Interviewer: What is the target?

Designer: A DsrE family protein from a Chloroflexota bacterium, possibly one domain of it. The binder is a nanobody.

Interviewer: The target reads: MKDSILFLINSQPASPNAARAFESALTLRADGHPITLFLLQDAVLTGLKGEGSQAGMLMGHIQCKGISVYALGEDLAMRGFTQTNLRDGICIADYAQMVDLFETHTRVIGAL

The starting nanobody reads: EVQLVESGGGLVQAGGSLRLSCVASGIDISRFDMAWYRQPPGNERDWVATISLFGTNYADSVKGRFTVSRDNAKNTLYLQMNSLEPEDTATYYCWDQFRQIWGQGTLVTVSS

A model of the two together, with the target as the first chain:
């Protein structure tokens, strides 16, 4: 069984680290790893509609590849955003759901 | 262990309606984010609608025409599709975001 991998992403969208993290996630998913992305801190901005960075453009391909994407609700709310501002298919999560994700993934990579 | 089985697809004329069902086993769908995706012939899967703890959300192309809902007693997710257009032709998939499980798909064909 391939490891299930939870990526914790906190880099702002324009950071080269954000684009590299999303590219790594896509590569590992293609290699058969179950992948979940959890966006926190400034990385929640990558989930916003119309965000134009390379990381934001990669986001459009991620969900059709069977990768789950969550954004931390507290970090969105602190920045003035709600579900209506998020790209299609991204789910808002709270801290309890983040803990549940830690329990169901064999590997955690972060913070990136 | 977790299984998602879609049904309700078929051939329908433009302007018609269909209701898709996704029966889940091995998970209580009332507690997890669930979604509908569709894969048009020759294309990648596109997000259609999500039902989560935070409510429902829809792709712009289906908003006002499609309604996602769930019946917790039957552990079943529904997609009510009204005012169908030929562009809605696709295989429709049920998606469990938390466990990253797809159903087998149900084909919807909308003829002009």
């Amino acid at each position: 069984m391939k490891d299930s991998i939870l990526f914790l992403i906190n880099s702002q969208p324009a950071s080269p680290n954000a684009a590299r993290a999303f590219e790594s996630a896509l590569t590992l998913r293609a290699d058969g790893h179950p992948i979940t992305l959890f966006l926190l801190q400034d990385a929640v901005l990558t989930g916003l509609k119309g965000e134009g960075s390379q990381a934001g453009m990669l986001m459009g391909h991620i969900q059709c590849k069977g990768i789950s994407v969550y954004a931390l609700g507290e970090d969105l709310a602190m920045r003035g955003f709600t579900q209506t501002n998020l790209r299609d298919g991204i789910c808002i999560a709270d801290y309890a759901q983040m803990v549940d994700l830690f329990e169901t993934h064999t590997r955690v990579i972060g913070a990136l | 262990e977790v299984q998602l089985v879609e049904s309700g697809g078929g051939l329908v004329q433009a302007g018609g309606s269909l209701r898709l069902s996704c029966v889940a086993s091995g998970i209580d769908i009332s507690r997890f984010d669930m979604a509908w995706y569709r894969q048009p012939p020759g294309n990648e899967r596109d997000w259609v609608a999500t039902i989560s703890l935070f409510g429902t959300n829809y792709a712009d192309s289906v908003k006002g025409r499609f309604t996602v809902s769930r019946d917790n007693a039957k552990n079943t997710l529904y997609l009510q599709m009204n005012s169908l257009e030929p562009e809605d032709t696709a295989t429709y998939y049920c998606w469990d975001q938390f466990r990253q499980i797809w159903g087998q798909g149900t084909l919807v064909t909308v003829s002009s």

Where is the site?

Designer: It spans target strands carrying Ser68, Tyr70 and Cys91, nearby loops, and a helix bearing Asp100, Leu101 and Thr104. Numbering is sequential along each chain, with no antibody scheme. All structures and binding effects here are computed estimates, untested by experiment.

Interviewer: The first candidate is Gln97Asn, in CDR3. Would it impair recognition of the target?

Designer: Yes, predicted recognition suffers. The binder's Gln97 lies against the target's Ser68, Tyr70 and Cys91, with a main-chain hydrogen bond to Ser68 and a side-chain bond to the backbone of Val69. Asparagine, one carbon shorter, may not reach, though the variant has no reliable pose to confirm that.

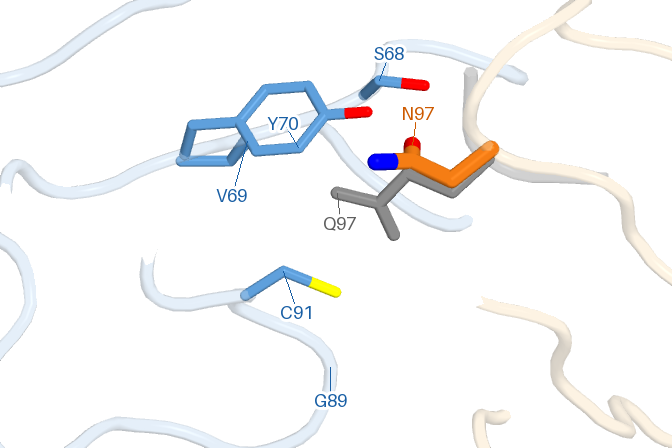
Gln97Asn laid onto the earlier pose near target Ser68, Val69, Tyr70 and Cys91, with the old side chain gray, the new one orange and target residues blue. The close-ups each come from a single predicted structure, whose polar contacts are dashed; the description keeps to bonds found in a majority of the models.

Interviewer: Predict which way Leu53Trp with Phe54Leu, in CDR2, shifts affinity.

Designer: Downward; predicted affinity drops. The binder's Leu53 only grazes the target's own Gln97, while Phe54 rests on target Ile92. The variant cannot be placed with confidence, and either the added bulk or the lost ring could be responsible.

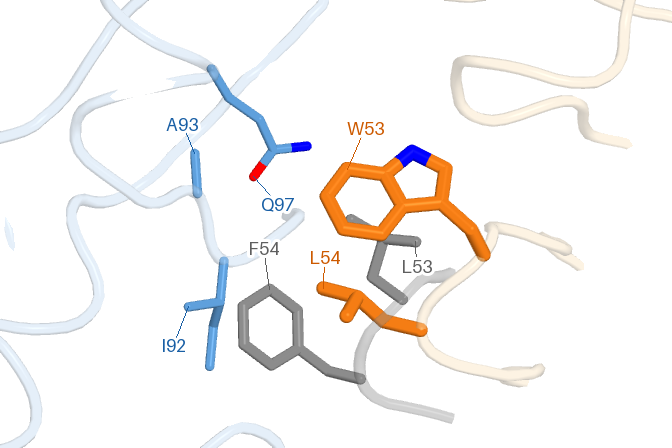
Leu53Trp and Phe54Leu beside target Ile92, Ala93 and Gln97.

Interviewer: Where does Phe54Ile alone land relative to the best design so far?

Designer: Far below it in predicted binding, with no dependable pose. Isoleucine is still hydrophobic, so I infer that the contact with target Ile92 depends on the reach or flat face of the ring.

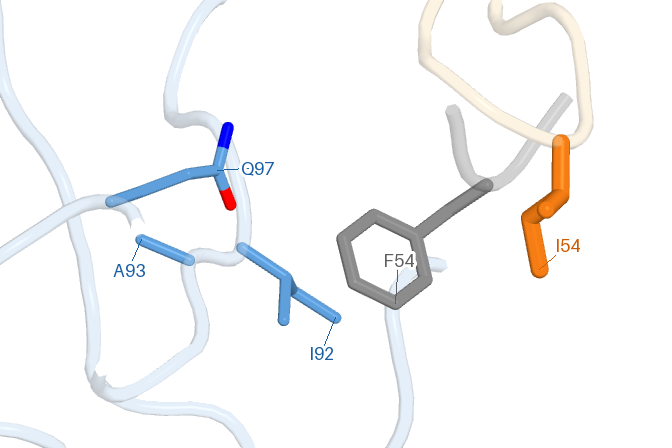
Phe54Ile laid onto the earlier pose, near target Ile92, Ala93 and Gln97.

Interviewer: What does Phe98Trp, in CDR3, do to the strength of the complex?

Designer: It is predicted to weaken it. The binder's Phe98 sits against Asp100, Leu101 and Thr104 on the target helix. The larger double ring may not fit there, but the modeled pose is too uncertain to tell.

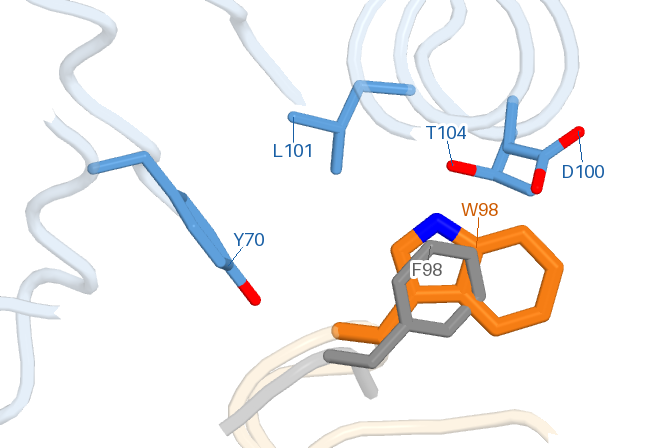
Phe98Trp with target Tyr70, Asp100, Leu101 and Thr104.

Interviewer: True or false: with Leu53Ser, Gln97Tyr and Arg99His, the nanobody no longer binds as well.

Designer: False; it is predicted to bind far better, and all three edits carry forward. The binder's Tyr97 keeps the packing on target Ser68, Tyr70 and Cys91 and adds Gly89. The Val69 bond goes, but its main chain now bonds to both Ser68 and Tyr70, and its hydroxyl to the backbone of Gly89.

Elsewhere, binder Asp33 gains a hydrogen bond to target Gln97, and binder Gln100 loses one to Ser68. Neither Ser53 nor CDR3's His99 makes steady contact. Tyrosine is the likeliest contributor, though this candidate doesn't isolate it.

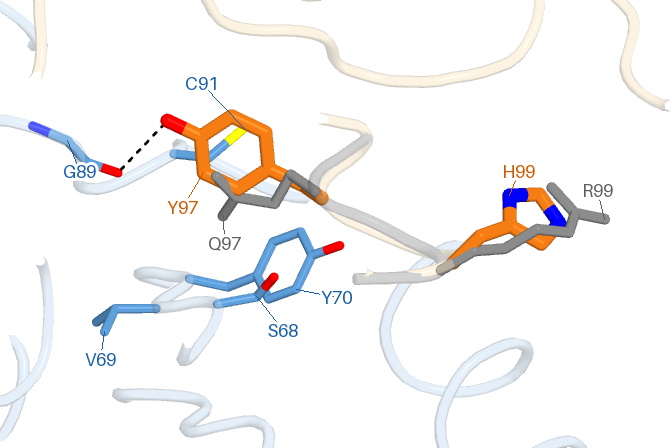
Gln97Tyr and Arg99His, with target Ser68, Val69, Tyr70, Gly89 and Cys91.

Interviewer: Gln100Leu, in CDR3, would impair recognition. True?

Designer: True; predicted recognition falls sharply. The binder's Gln100 hydrogen-bonds to target Thr36 and the backbone of Ile35, and leans on Ser68. Leucine's side chain cannot make those bonds, and the pose shifts, putting it against target Arg29, Gly32 and Pro34.

Binder Asp33 trades its contacts with Cys91 and Gln97 for a bond to Tyr70, Phe54 picks up target Tyr70 and Gln97, and framework Glu44 leaves target Cys64. The glutamine seems to help hold this design in position.

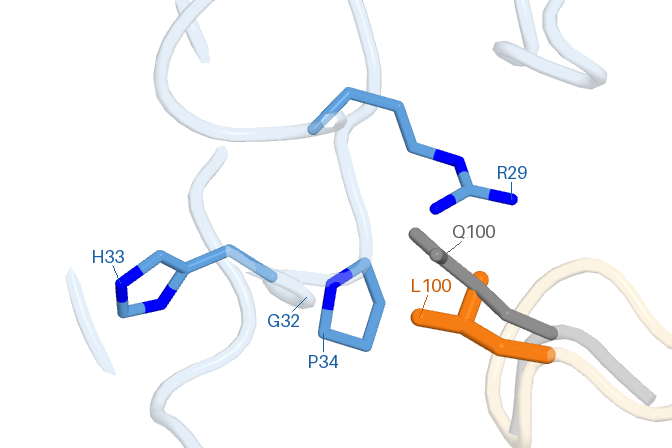
Gln100Leu near target Arg29, Gly32, His33 and Pro34, with the old binder laid onto the new pose.

Interviewer: In which direction do Ile29Leu and Asp33Ser, in CDR1, move affinity?

Designer: Upward, by prediction, making this the best design so far. Binder position 29 has no steady target contact either way. Ser33 merely brushes target Cys91 and Gln97, giving up aspartate's packing and hydrogen bond, so those contacts don't explain the gain. Removing a charge from the interface might help, but the two edits can't be separated.

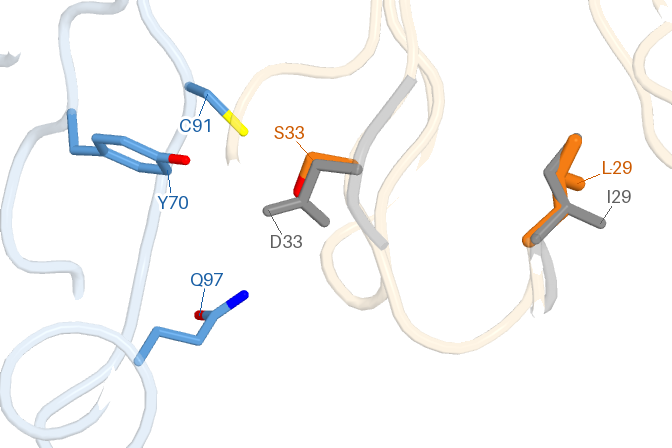
Asp33Ser and Ile29Leu, with target Tyr70, Cys91 and Gln97.

Interviewer: Where does Ser52Ala, in CDR2, land against that design?

Designer: Far below it, in the predictions. The binder's Ser52 lightly touches target Gln83 and Cys91, and alanine keeps only the touch on Cys91. That hardly accounts for so large a drop. Perhaps the hydroxyl supports the loop's shape.

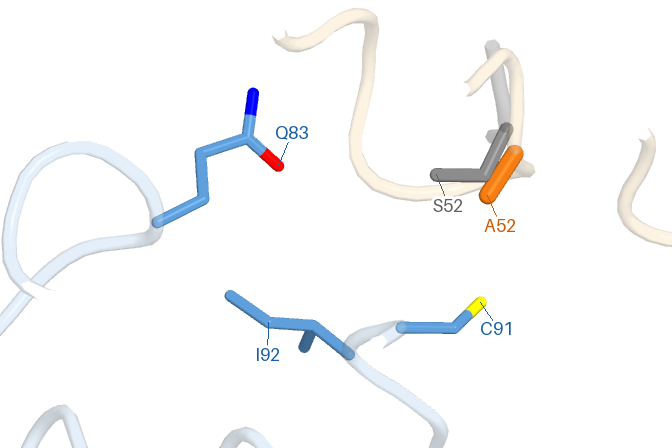
Ser52Ala near target Gln83, Cys91 and Ile92.

Interviewer: What do Gly55Thr, in CDR2, and Phe98Met do to the complex?

Designer: They are expected to weaken it greatly. Thr55 loses glycine's faint contact with target Gln83. Met98 still meets target Leu101 and Thr104, but loses Asp100 and the main-chain bond that Phe98 makes to Tyr70.

Binder Tyr97 also loses its bond to Tyr70, Asn57 its bond to the Gln83 backbone, and Glu44 its contact with Cys64, while Ser33 gains a bond to target Gln97. A flexible methionine may brace CDR3 poorly, or threonine may strain CDR2.

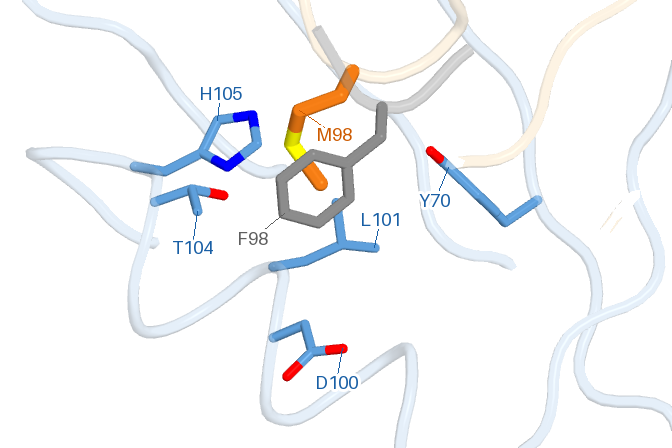
Phe98Met with target Tyr70, Asp100, Leu101, Thr104 and His105.

Interviewer: True or false: with Ser33Phe, Phe54Thr and Phe98Lys, it binds less well than the best design so far.

Designer: True; predicted binding is far poorer, and no convincing pose emerges. The binder gives up Phe54, by now lying across target Ile92, Ala93 and Asp94, and Phe98 on the helix, while putting bulk near Cys91. Any of these could hurt. Lysine's possible attraction to target Asp100 doesn't rescue the combination.

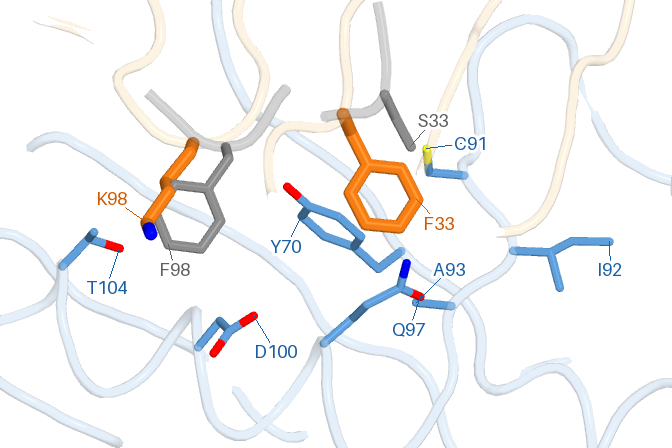
Phe98Lys and Ser33Phe, with target Tyr70, Cys91, Ile92, Gln97, Asp100 and Thr104.

Interviewer: Would Phe98Leu alone impair recognition?

Designer: Yes, severely, according to the prediction. Leucine retains only target Thr104, losing Asp100, Leu101 and the main-chain bond to Tyr70. Binder Asn57 also loses its bond to Gln83. With tryptophan faring poorly too, this patch seems to suit phenylalanine's particular size and shape.

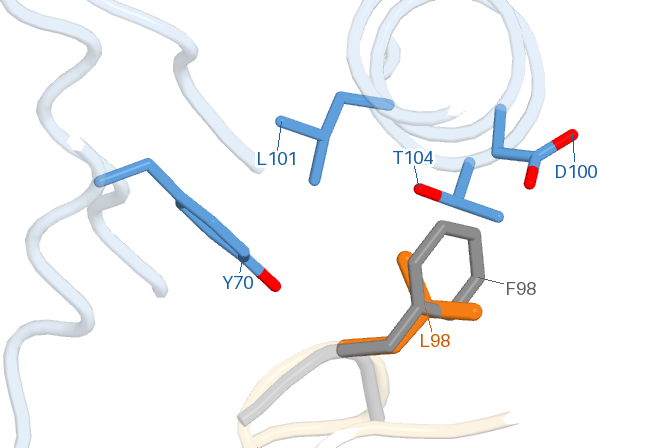
Phe98Leu with target Tyr70, Asp100, Leu101 and Thr104.

Interviewer: Predict how Tyr97Phe shifts affinity.

Designer: Downward; affinity is expected to fall. The ring keeps its packing on target Ser68, Tyr70, Gly89 and Cys91, and both main-chain bonds survive. Only the hydroxyl's bond to the Gly89 backbone disappears, which suggests that this bond matters.

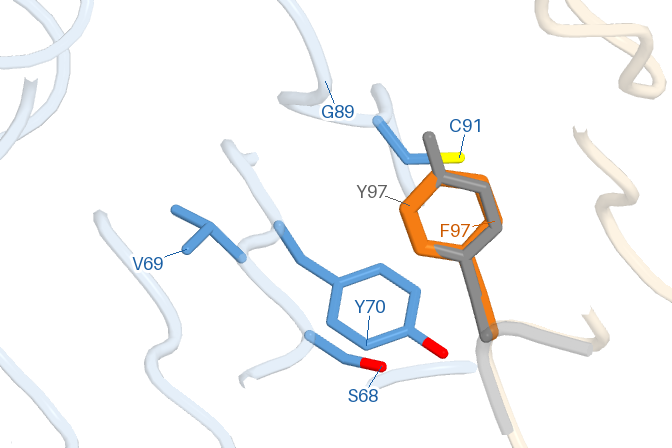
Tyr97Phe with target Ser68, Val69, Tyr70, Gly89 and Cys91.

Interviewer: Where does a candidate with Ser33Met, Tyr97Gln and Gln100Met land?

Designer: Far below the best design so far in predicted binding, without a trustworthy pose. It removes the binder ring that reaches target Gly89 and the amide that bonds to Ile35 and Thr36, and lengthens the side chain near Cys91. The blame can't be assigned to one edit.

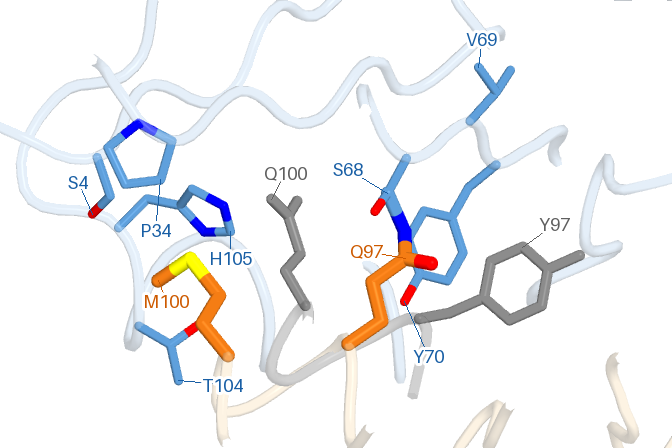
Tyr97Gln and Gln100Met, with target Pro34, Ser68, Val69, Tyr70 and Thr104.

Interviewer: What does Tyr97Asn do to the strength of the complex?

Designer: It weakens the modeled complex greatly and leaves the pose unresolved. Asparagine is probably too short to cover target Tyr70 and Cys91 or to reach Gly89. It costs more than phenylalanine does, suggesting that the ring contributes as well as the hydroxyl.

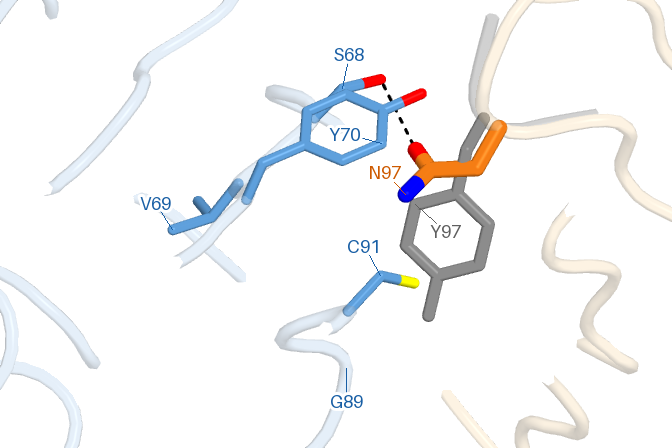
Tyr97Asn with target Ser68, Val69, Tyr70, Gly89 and Cys91.

Interviewer: True or false: with Ser33Asn, Ser52Arg and Trp95Tyr, it no longer binds as well.

Designer: True; it is predicted to bind far less well, and its placement is uncertain. Both binder serines near target Cys91 become larger, while CDR3's Trp95, which rests on target Gly66, becomes smaller. Crowding or lost packing could each explain it.

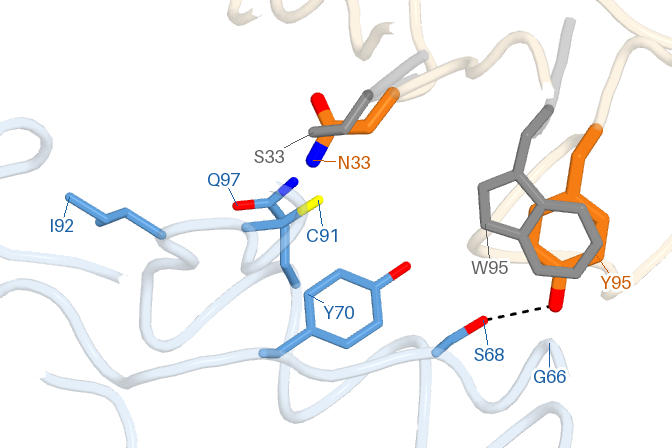
Trp95Tyr and Ser33Asn, with target Gly66, Ser68, Tyr70 and Cys91.

Interviewer: Gln100Leu, now on the design carrying Leu29 and Ser33, would impair recognition. True?

Designer: Not true; predicted recognition improves, and the edit is kept. Leucine gives up the hydrogen bonds to target Ile35 and Thr36 but settles against Pro34, Ile35 and Ser68, a partly nonpolar patch. Binder Trp95 gains a bond to Ser68 and framework Trp102 meets Gly66, while Asn57 loses its bond to Gln83.

Earlier, this same edit displaced the binder. The two backgrounds differ only by Ile29Leu and Asp33Ser, so that pair apparently lets leucine fit without the pose shifting.

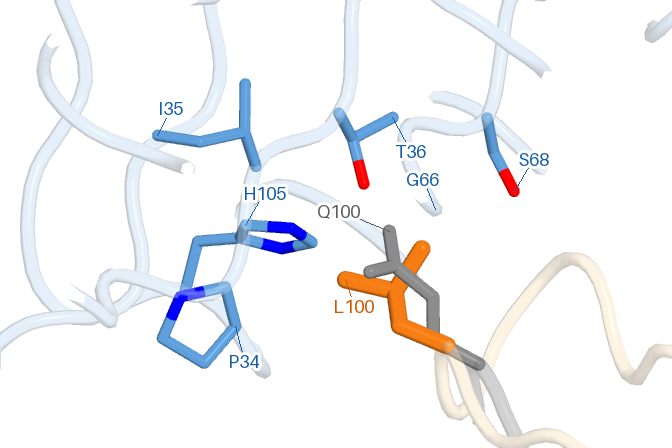
Gln100Leu with target Pro34, Ile35, Thr36, Gly66 and Ser68.

Interviewer: Which design is best overall?

Designer: That one, carrying Ile29Leu, Asp33Ser, Leu53Ser, Gln97Tyr, Arg99His and Gln100Leu. It is predicted to bind far better than the start, with a confidently modeled interface.

Its sequence is: EVQLVESGGGLVQAGGSLRLSCVASGIDLSRFSMAWYRQPPGNERDWVATISSFGTNYADSVKGRFTVSRDNAKNTLYLQMNSLEPEDTATYYCWDYFHLIWGQGTLVTVSS

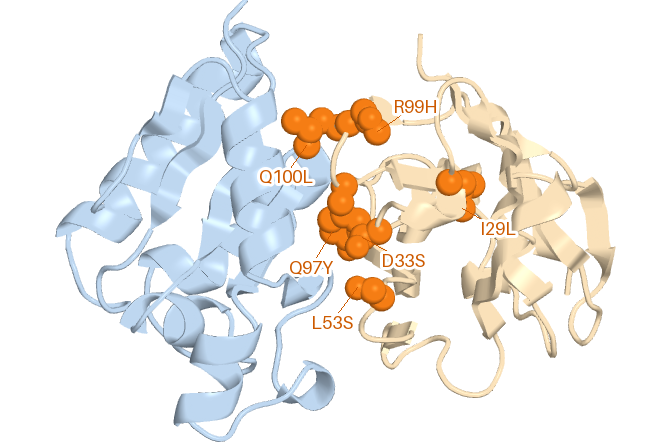
The whole final complex, with the target pale blue, the binder pale orange and side chains that differ from the start as orange spheres.

Interviewer: What does this target want from a binder?

Designer: The predictions favor a CDR3 whose main chain bonds to target Ser68 and Tyr70. They favor tyrosine at binder position 97, with its ring on the strands and its hydroxyl at Gly89, and phenylalanine at 98 against the helix. Leucine at 100 suits target Pro34 and Ile35, but improves the prediction only alongside Leu29 and Ser33.

In CDR2, they favor phenylalanine at 54, over target Ile92, and serine at 52. Binder Trp95 and Asn57, with framework Glu44, Trp47 and Trp102, complete the modeled interface.

They argue against shortening position 97 or dropping its hydroxyl, replacing either phenylalanine, and removing the hydroxyl at 52. Larger residues at 33 also fare badly, though they appear only in combination with other edits.